Substitutions in an antibody Fv against the At3g44790 MATH domain

The starting design is an antibody Fv that sits across strands and loops of its target, the MATH domain of the Arabidopsis thaliana protein At3g44790.

Target: YEKFTWVIKNFSSLQSKYINSDKFVIGGCKWFLKGYQNANYLSLFLMVATSKTLPCGWRRYTRFRLTVVNQLSDELSQQRETETWFDQNVVLSGNRHMISLTKLNAKKGGFLVNNEVKIVVEV

Starting design: VH: QITLKESGPTLVKPTQTLTLTCTFSGFSPSNEFVFDSWIRQPPGKALEWLALIDDDGDKDNNPSLKSRLTVTKDTSKNQVVLTMTNMDPVDTATYYCARWEFITLKGYWGQGTLVTVSS VL: DIQMTQSPSSLSTSVGDRVTITCRASQGINNYLAWYQQKPGKAPKLLIYEANNLQSGVASRFSGSGSGTDFTFTISSLQPEDVATYFCQQYYSSTSTFGQGTKLEIK

Every structure and outcome here is a computed prediction, not a laboratory measurement. Numbering is sequential along each chain, and residues without a heavy-chain or light-chain label are the target's.

Aspartates in CDR-H2 face K17, N38, R96 and H97. Heavy-chain F33, F35 and F102 together cover Y18, K34, Y36, F45 and L92, while the light chain reaches Q15, S16, Y18, K34 and K52. Each round makes substitutions in the parent, meaning the best design so far.

1. Problem: Does heavy-chain F33Y+T104S favour binding or disfavour it? Solution: It is predicted to favour it greatly, and becomes the parent. In CDR-H1, heavy-chain Y33 stays against Y36 and R96, leaves F45 and gains a hydrogen bond to N38, which a phenylalanine ring cannot offer. Heavy-chain position 104, in CDR-H3, makes no lasting contact before or after. Neither substitution can be credited alone.

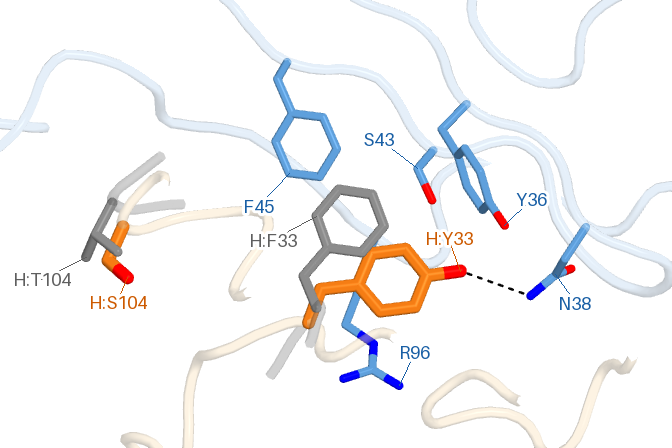
Heavy-chain F33Y+T104S with Y36, N38 and R96, showing old side chains in gray, new ones in orange and target residues in blue. These views use one predicted model apiece and draw its polar contacts as dashes; some don't hold up in repeat predictions, and the text doesn't count them.

2. Problem: What is the likely effect of heavy-chain D54R+D58A + light-chain Y91V? Solution: Likely a large loss in binding, so the parent stays. The Fv shifts pose, giving up both aspartates' contacts with N38, a salt bridge to K17 and a ring contact with Y18. Heavy-chain R54 bonds to the Q88 backbone instead. Removing negative charge near K17 and R96 may contribute.

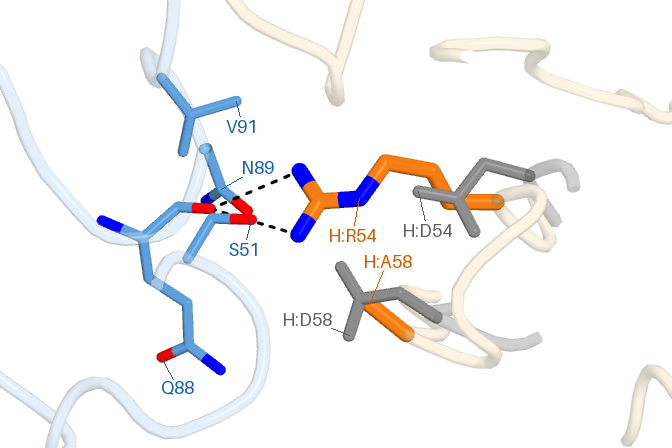
Heavy-chain D54R+D58A with Q88, N89 and V91, the parent overlaid on the new pose.

3. Problem: Is the heavy-chain D55Y variant worse at binding than the parent? Solution: No, it is predicted to be better, and is carried forward. The CDR-H2 aspartate pairs with R96. The tyrosine lies against Y36 and R96 and hydrogen-bonds to S43 and, through its backbone, R96. Heavy-chain E32 now pairs with R96, so the ring plausibly adds contact while that charge stays satisfied.

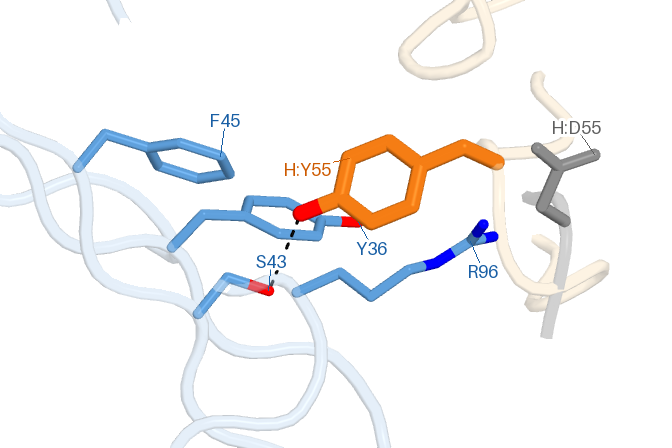
Heavy-chain D55Y with Y36, S43, F45 and R96.

4. Problem: True or false: light-chain Y92N weakens binding. Solution: Probably true, by prediction, and the parent stays. This CDR-L3 tyrosine rests on Q15 and S16. Asparagine adds hydrogen bonds with S16 and the K17 backbone but leaves Q15, and heavy-chain E32 loses its salt bridge to R96. The new bonds may not repay the lost ring.

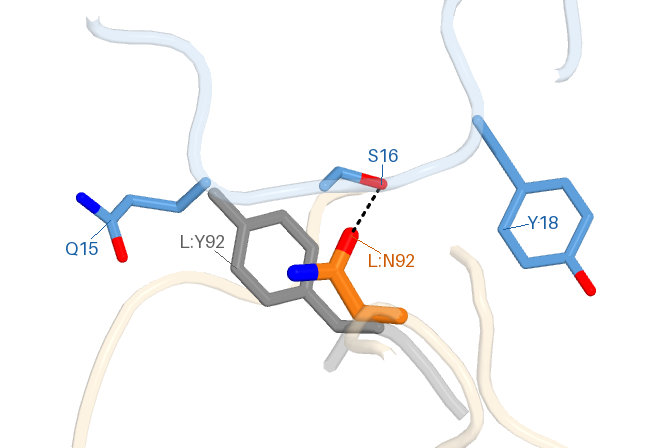
Light-chain Y92N with Q15, S16 and Y18.

5. Problem: How does heavy-chain F35L+I103R+L105Q bind compared with the parent? Solution: Slightly more tightly in the model, so it becomes the parent. Heavy-chain L35 still meets Y18 and Y36, and heavy-chain Q105 still meets M47 and V91. Heavy-chain R103 gives up isoleucine's packing against V90 and L92 but extends backbone pairing from V91 to L92. Heavy-chain F102 gains contact with Y18 and Y36. Each substitution's share is unknown.

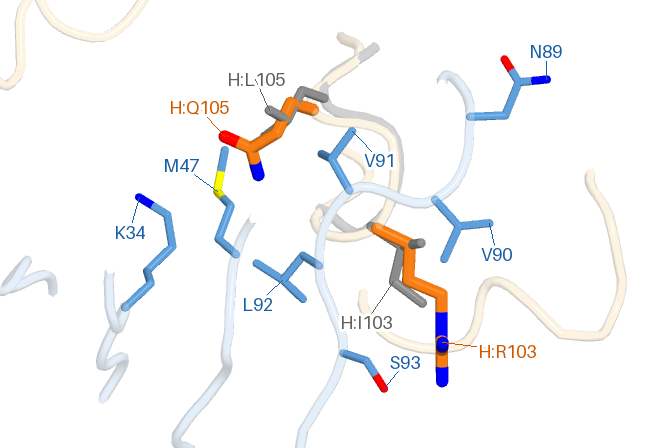
Heavy-chain I103R+L105Q with M47, V90, V91 and L92.

6. Problem: Does heavy-chain D54W + light-chain S94E favour binding or disfavour it? Solution: It is predicted to disfavour it heavily, and is dropped. In the parent, heavy-chain D54 hydrogen-bonds to Y36 and N38, while light-chain S94 only grazes K17. The variant cannot be placed reliably. Tryptophan may be too bulky for the aspartate's polar niche, though the glutamate could also matter.

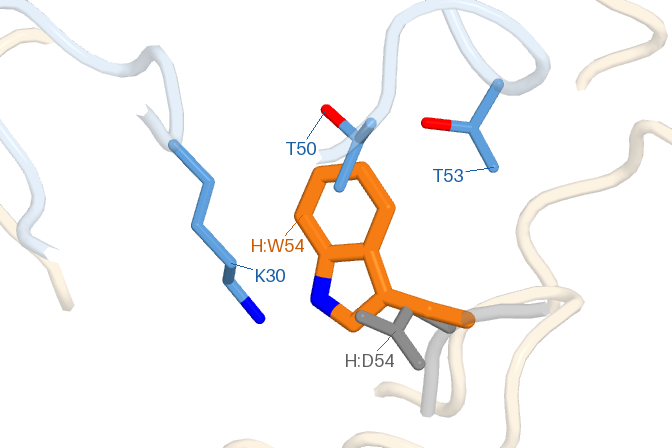
Heavy-chain D54W with K30, T50 and T53, the parent overlaid on the new pose.

7. Problem: What is the likely effect of heavy-chain D60A+R103T? Solution: Likely no real change, so the parent stays. Alanine removes a CDR-H2 salt bridge to K17. Threonine keeps the backbone pairing with V91 and L92, which needs no arginine side chain, and adds contact with V90. Loss and gain may offset each other.

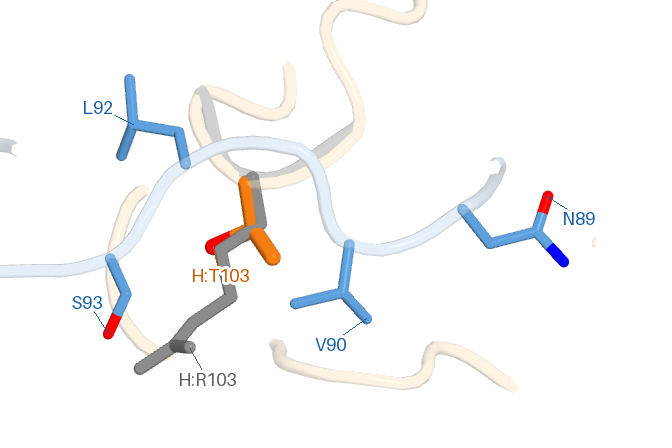
Heavy-chain R103T with N89, V90 and L92.

8. Problem: Is heavy-chain Y55V+F102W worse at binding than the parent? Solution: Yes, it is predicted to be worse, and is set aside. Valine loses the tyrosine's hold on Y36 and S43 and scarcely reaches R96. Tryptophan keeps the phenylalanine's partners and adds F45. The contacts point to valine, which has neither ring nor charge for R96, but neither substitution is tested alone.

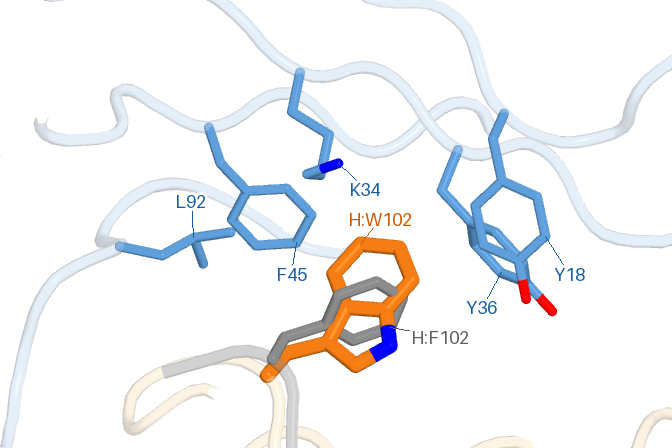
Heavy-chain F102W with Y18, K34, Y36, F45 and L92.

9. Problem: True or false: heavy-chain L35R+Y55D + light-chain Y32F weakens binding. Solution: True, as modelled, and the parent stays. Heavy-chain R35 hydrogen-bonds to Y18 and Y36 but brings positive charge near K17, which may repel it. Heavy-chain D55 offers only a salt bridge to R96, and heavy-chain D54 loses Y36 and N38. Lacking a hydroxyl, light-chain F32 in CDR-L1 forfeits hydrogen bonds to the Y18 and I19 backbone.

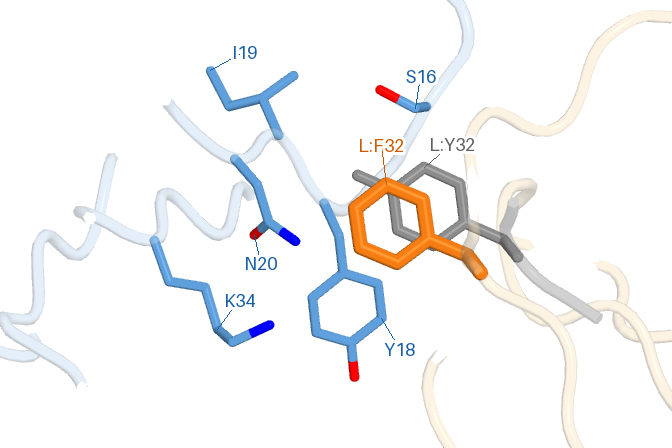
Light-chain Y32F with Y18, I19 and N20.

10. Problem: How does heavy-chain Y55D+R103I+S104T bind compared with the parent? Solution: About equally in the model, so nothing is carried forward. Aspartate trades the Y36 and S43 contacts for a salt bridge to R96. Isoleucine keeps the backbone pairing and adds V90, while threonine, like serine, only brushes N89 and V91. The contacts do not settle why undoing round 3 costs nothing here.

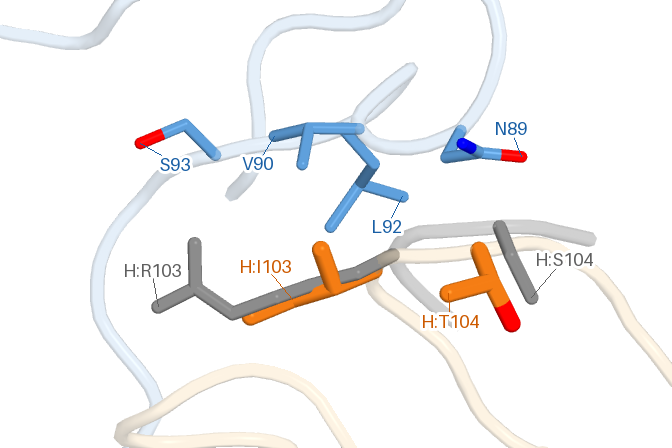
Heavy-chain R103I+S104T with N89, V90 and L92.

11. Problem: Does heavy-chain D54F favour binding or disfavour it? Solution: It is predicted to disfavour it sharply, and is dropped. Phenylalanine cannot reproduce the aspartate's hydrogen bonds to Y36 and N38, and no dependable pose emerges. Together with rounds 2 and 6, this lone substitution suggests that the site needs a small hydrogen-bond acceptor.

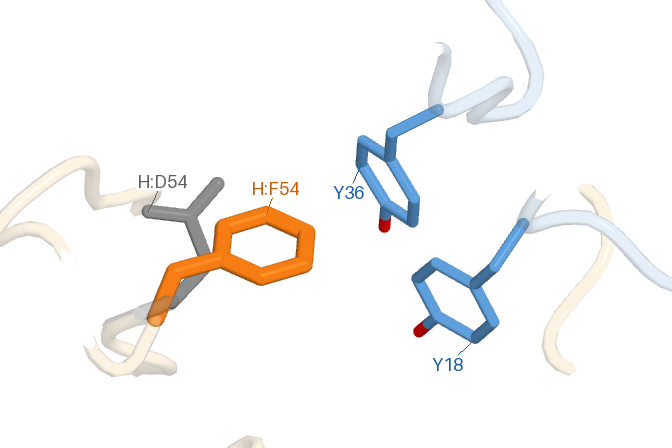
Heavy-chain D54F with Y18 and Y36, the parent overlaid on the new pose.

12. Problem: What is the likely effect of heavy-chain D60A alone? Solution: Likely a large loss in binding, so the parent stays. The carboxylate that pairs with K17 is gone, and the Fv's placement becomes uncertain. Yet round 7 tolerates the same substitution alongside heavy-chain R103T. Its cost seems to depend on context in a way the contacts do not explain.

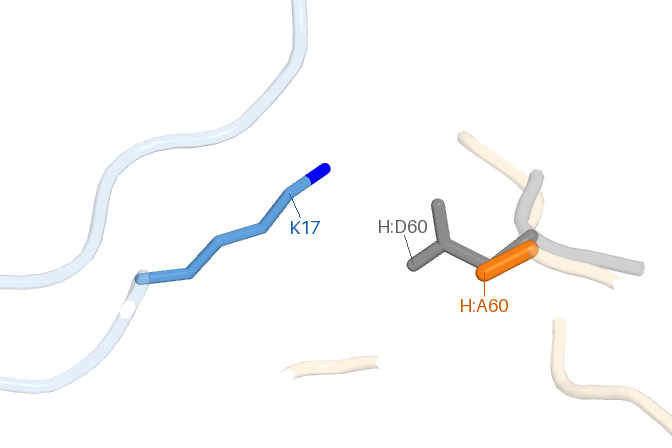
Heavy-chain D60A with K17.

13. Problem: Is heavy-chain L35M+D56Q+R103V worse at binding than the parent? Solution: Yes, far worse by prediction, and it is discarded. Heavy-chain D56 hydrogen-bonds to N38 and H97 and forms a salt bridge with R96, which neutral glutamine cannot do. That is a plausible cause, but without a trustworthy pose, effects of methionine near Y36 or valine near V91 cannot be excluded.

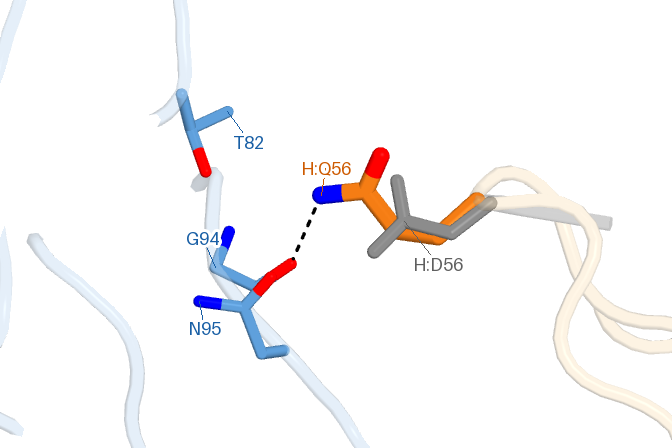
Heavy-chain D56Q with T82, G94 and N95, the parent overlaid on the new pose.

14. Problem: True or false: heavy-chain L52D+F102E weakens binding. Solution: True, predicted binding is much weaker, and the parent stays. Heavy-chain E102 gains a salt bridge to K34 and a hydrogen bond to Y18 but loses the ring's contacts with Y36 and L92. Heavy-chain position 52 goes from no lasting contact to skimming K17. Burying a charge among largely hydrophobic neighbours probably costs more than the salt bridge returns.

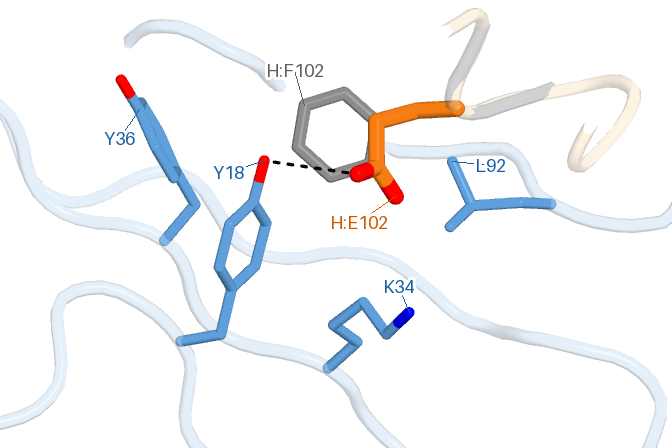
Heavy-chain F102E with Y18, K34, Y36 and L92.

15. Problem: How does heavy-chain Y33K+D56Y+S104H bind compared with the parent? Solution: Far more weakly in the model, so it is dropped. The pose is too uncertain to read. Lysine replaces a ring lying against F45 and R96, and tyrosine removes an acidic partner of R96, so both may suit that arginine poorly. Histidine replaces a serine with only marginal contact.

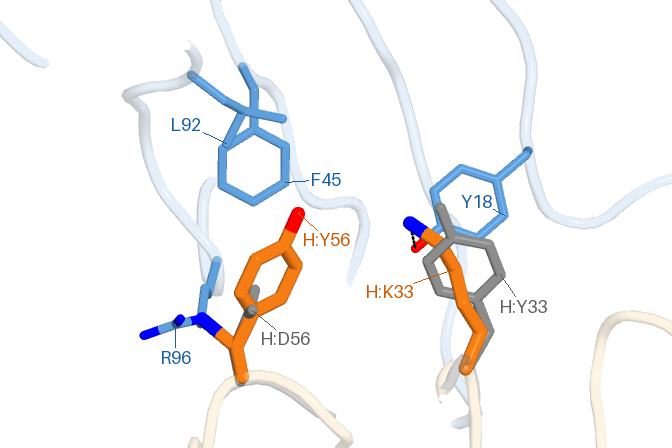
Heavy-chain Y33K+D56Y with F45, L92 and R96, the parent overlaid on the new pose.

16. Problem: Does heavy-chain Y33F+Y55D+R103Q favour binding or disfavour it? Solution: Neither, the prediction suggests, and the parent stays. Phenylalanine loses F45 and the hydrogen bond to the G94 backbone but lies against Y36 and R96. Aspartate pairs with R96, and glutamine preserves the backbone bonds to V91 and L92. Each position apparently keeps a workable role.

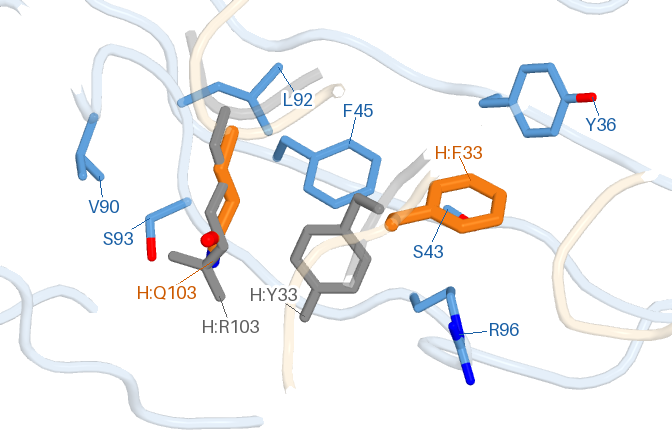
Heavy-chain Y33F+R103Q with Y36, F45, L92 and R96.

17. Problem: What is the likely effect of heavy-chain R103Y+Q105V + light-chain Y32D? Solution: Likely a loss in binding, so it is not kept. Heavy-chain Y103 retains the backbone bond to V91 but not L92, and the shorter heavy-chain V105 hardly reaches M47 and V91. Light-chain D32 bonds to S16 in place of Y18 and I19. Loosening at any of these sites could contribute.

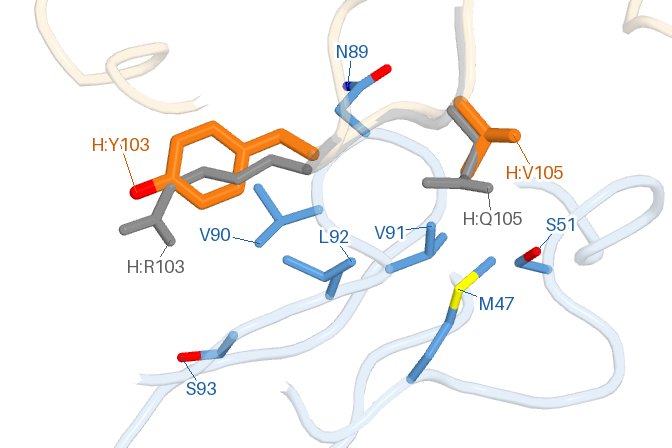
Heavy-chain R103Y+Q105V with M47, V91 and L92.

18. Problem: Is heavy-chain D58L + light-chain Y32L+Y91E worse at binding than the parent? Solution: No, it is predicted to be equivalent, and the parent stays. Heavy-chain L58 still touches N38 and light-chain L32 still touches Y18, but both lose hydrogen bonds to the target backbone. Light-chain E91 makes little contact, and heavy-chain D60 loses K17. New hydrogen bonds elsewhere, to S51, T84 and N89, may compensate.

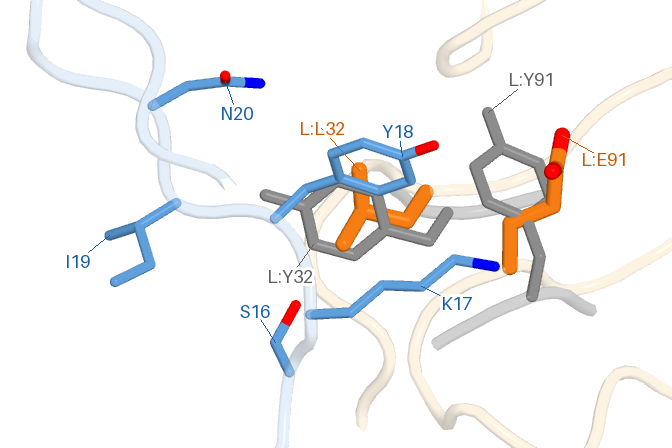
Light-chain Y32L+Y91E with K17, Y18 and I19.

19. Problem: True or false: heavy-chain L35I weakens binding. Solution: False; predicted binding barely shifts, and the parent stays. Isoleucine keeps Y36 and lets go of Y18, while heavy-chain R103 gains contacts with T84, L92 and S93. A hydrophobic side chain of the same size seems to serve equally well.

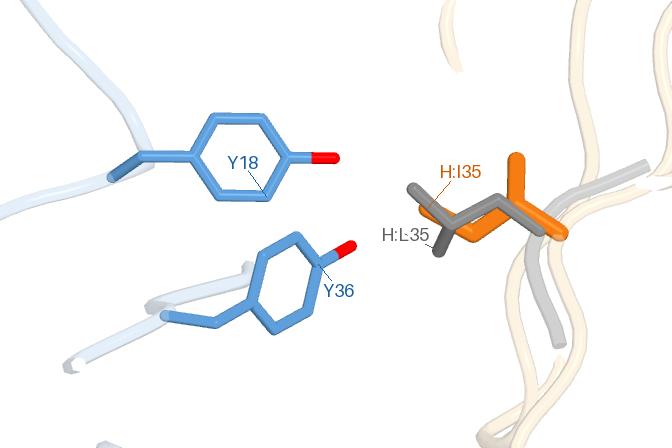
Heavy-chain L35I with Y18 and Y36.

The best design overall comes from round 5. It carries heavy-chain F33Y+F35L+D55Y+I103R+T104S+L105Q with an unchanged light chain, and is predicted to bind far better than the start, through a confidently modelled interface.

Final design: VH: QITLKESGPTLVKPTQTLTLTCTFSGFSPSNEYVLDSWIRQPPGKALEWLALIDYDGDKDNNPSLKSRLTVTKDTSKNQVVLTMTNMDPVDTATYYCARWEFRSQKGYWGQGTLVTVSS VL: DIQMTQSPSSLSTSVGDRVTITCRASQGINNYLAWYQQKPGKAPKLLIYEANNLQSGVASRFSGSGSGTDFTFTISSLQPEDVATYFCQQYYSSTSTFGQGTKLEIK

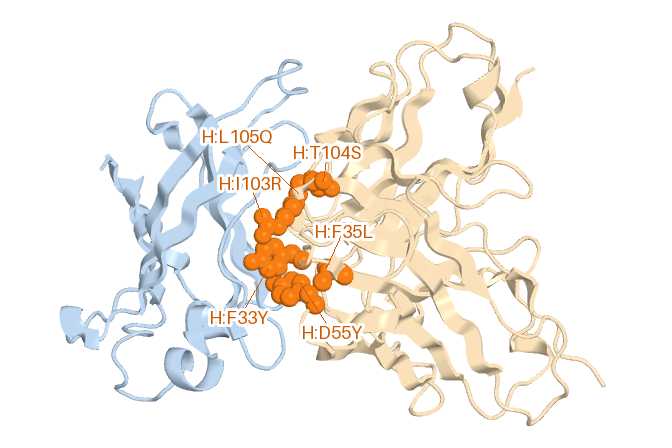
The whole final complex, with the target pale blue, the binder pale orange and side chains that differ from the start as orange spheres.

What does this target want from a binder? The predictions favour an acidic CDR-H2: heavy-chain D54 for Y36 and N38, heavy-chain D56 for N38, R96 and H97, and heavy-chain D60 for K17, though the last is dispensable in some company. They favour rings against R96 at heavy-chain positions 33 and 55. Tyrosine at the latter is the only gain traced to a single substitution, although aspartate serves in some combinations. Around Y18 and Y36, they favour an aromatic residue at heavy-chain 102 and leucine or isoleucine at heavy-chain 35.

Heavy-chain 103 holds V91 and L92 through its backbone and accepts several side chains. Light-chain Y92 is probably worth keeping against Q15 and S16, while the evidence for light-chain Y32 and Y91 is mixed.

The clearest thing to avoid is bulk at heavy-chain 54. Judging from combined substitutions only, the predictions also discourage positive charge at heavy-chain 33 or 35, losing the acid at heavy-chain 56, and placing one at heavy-chain 102.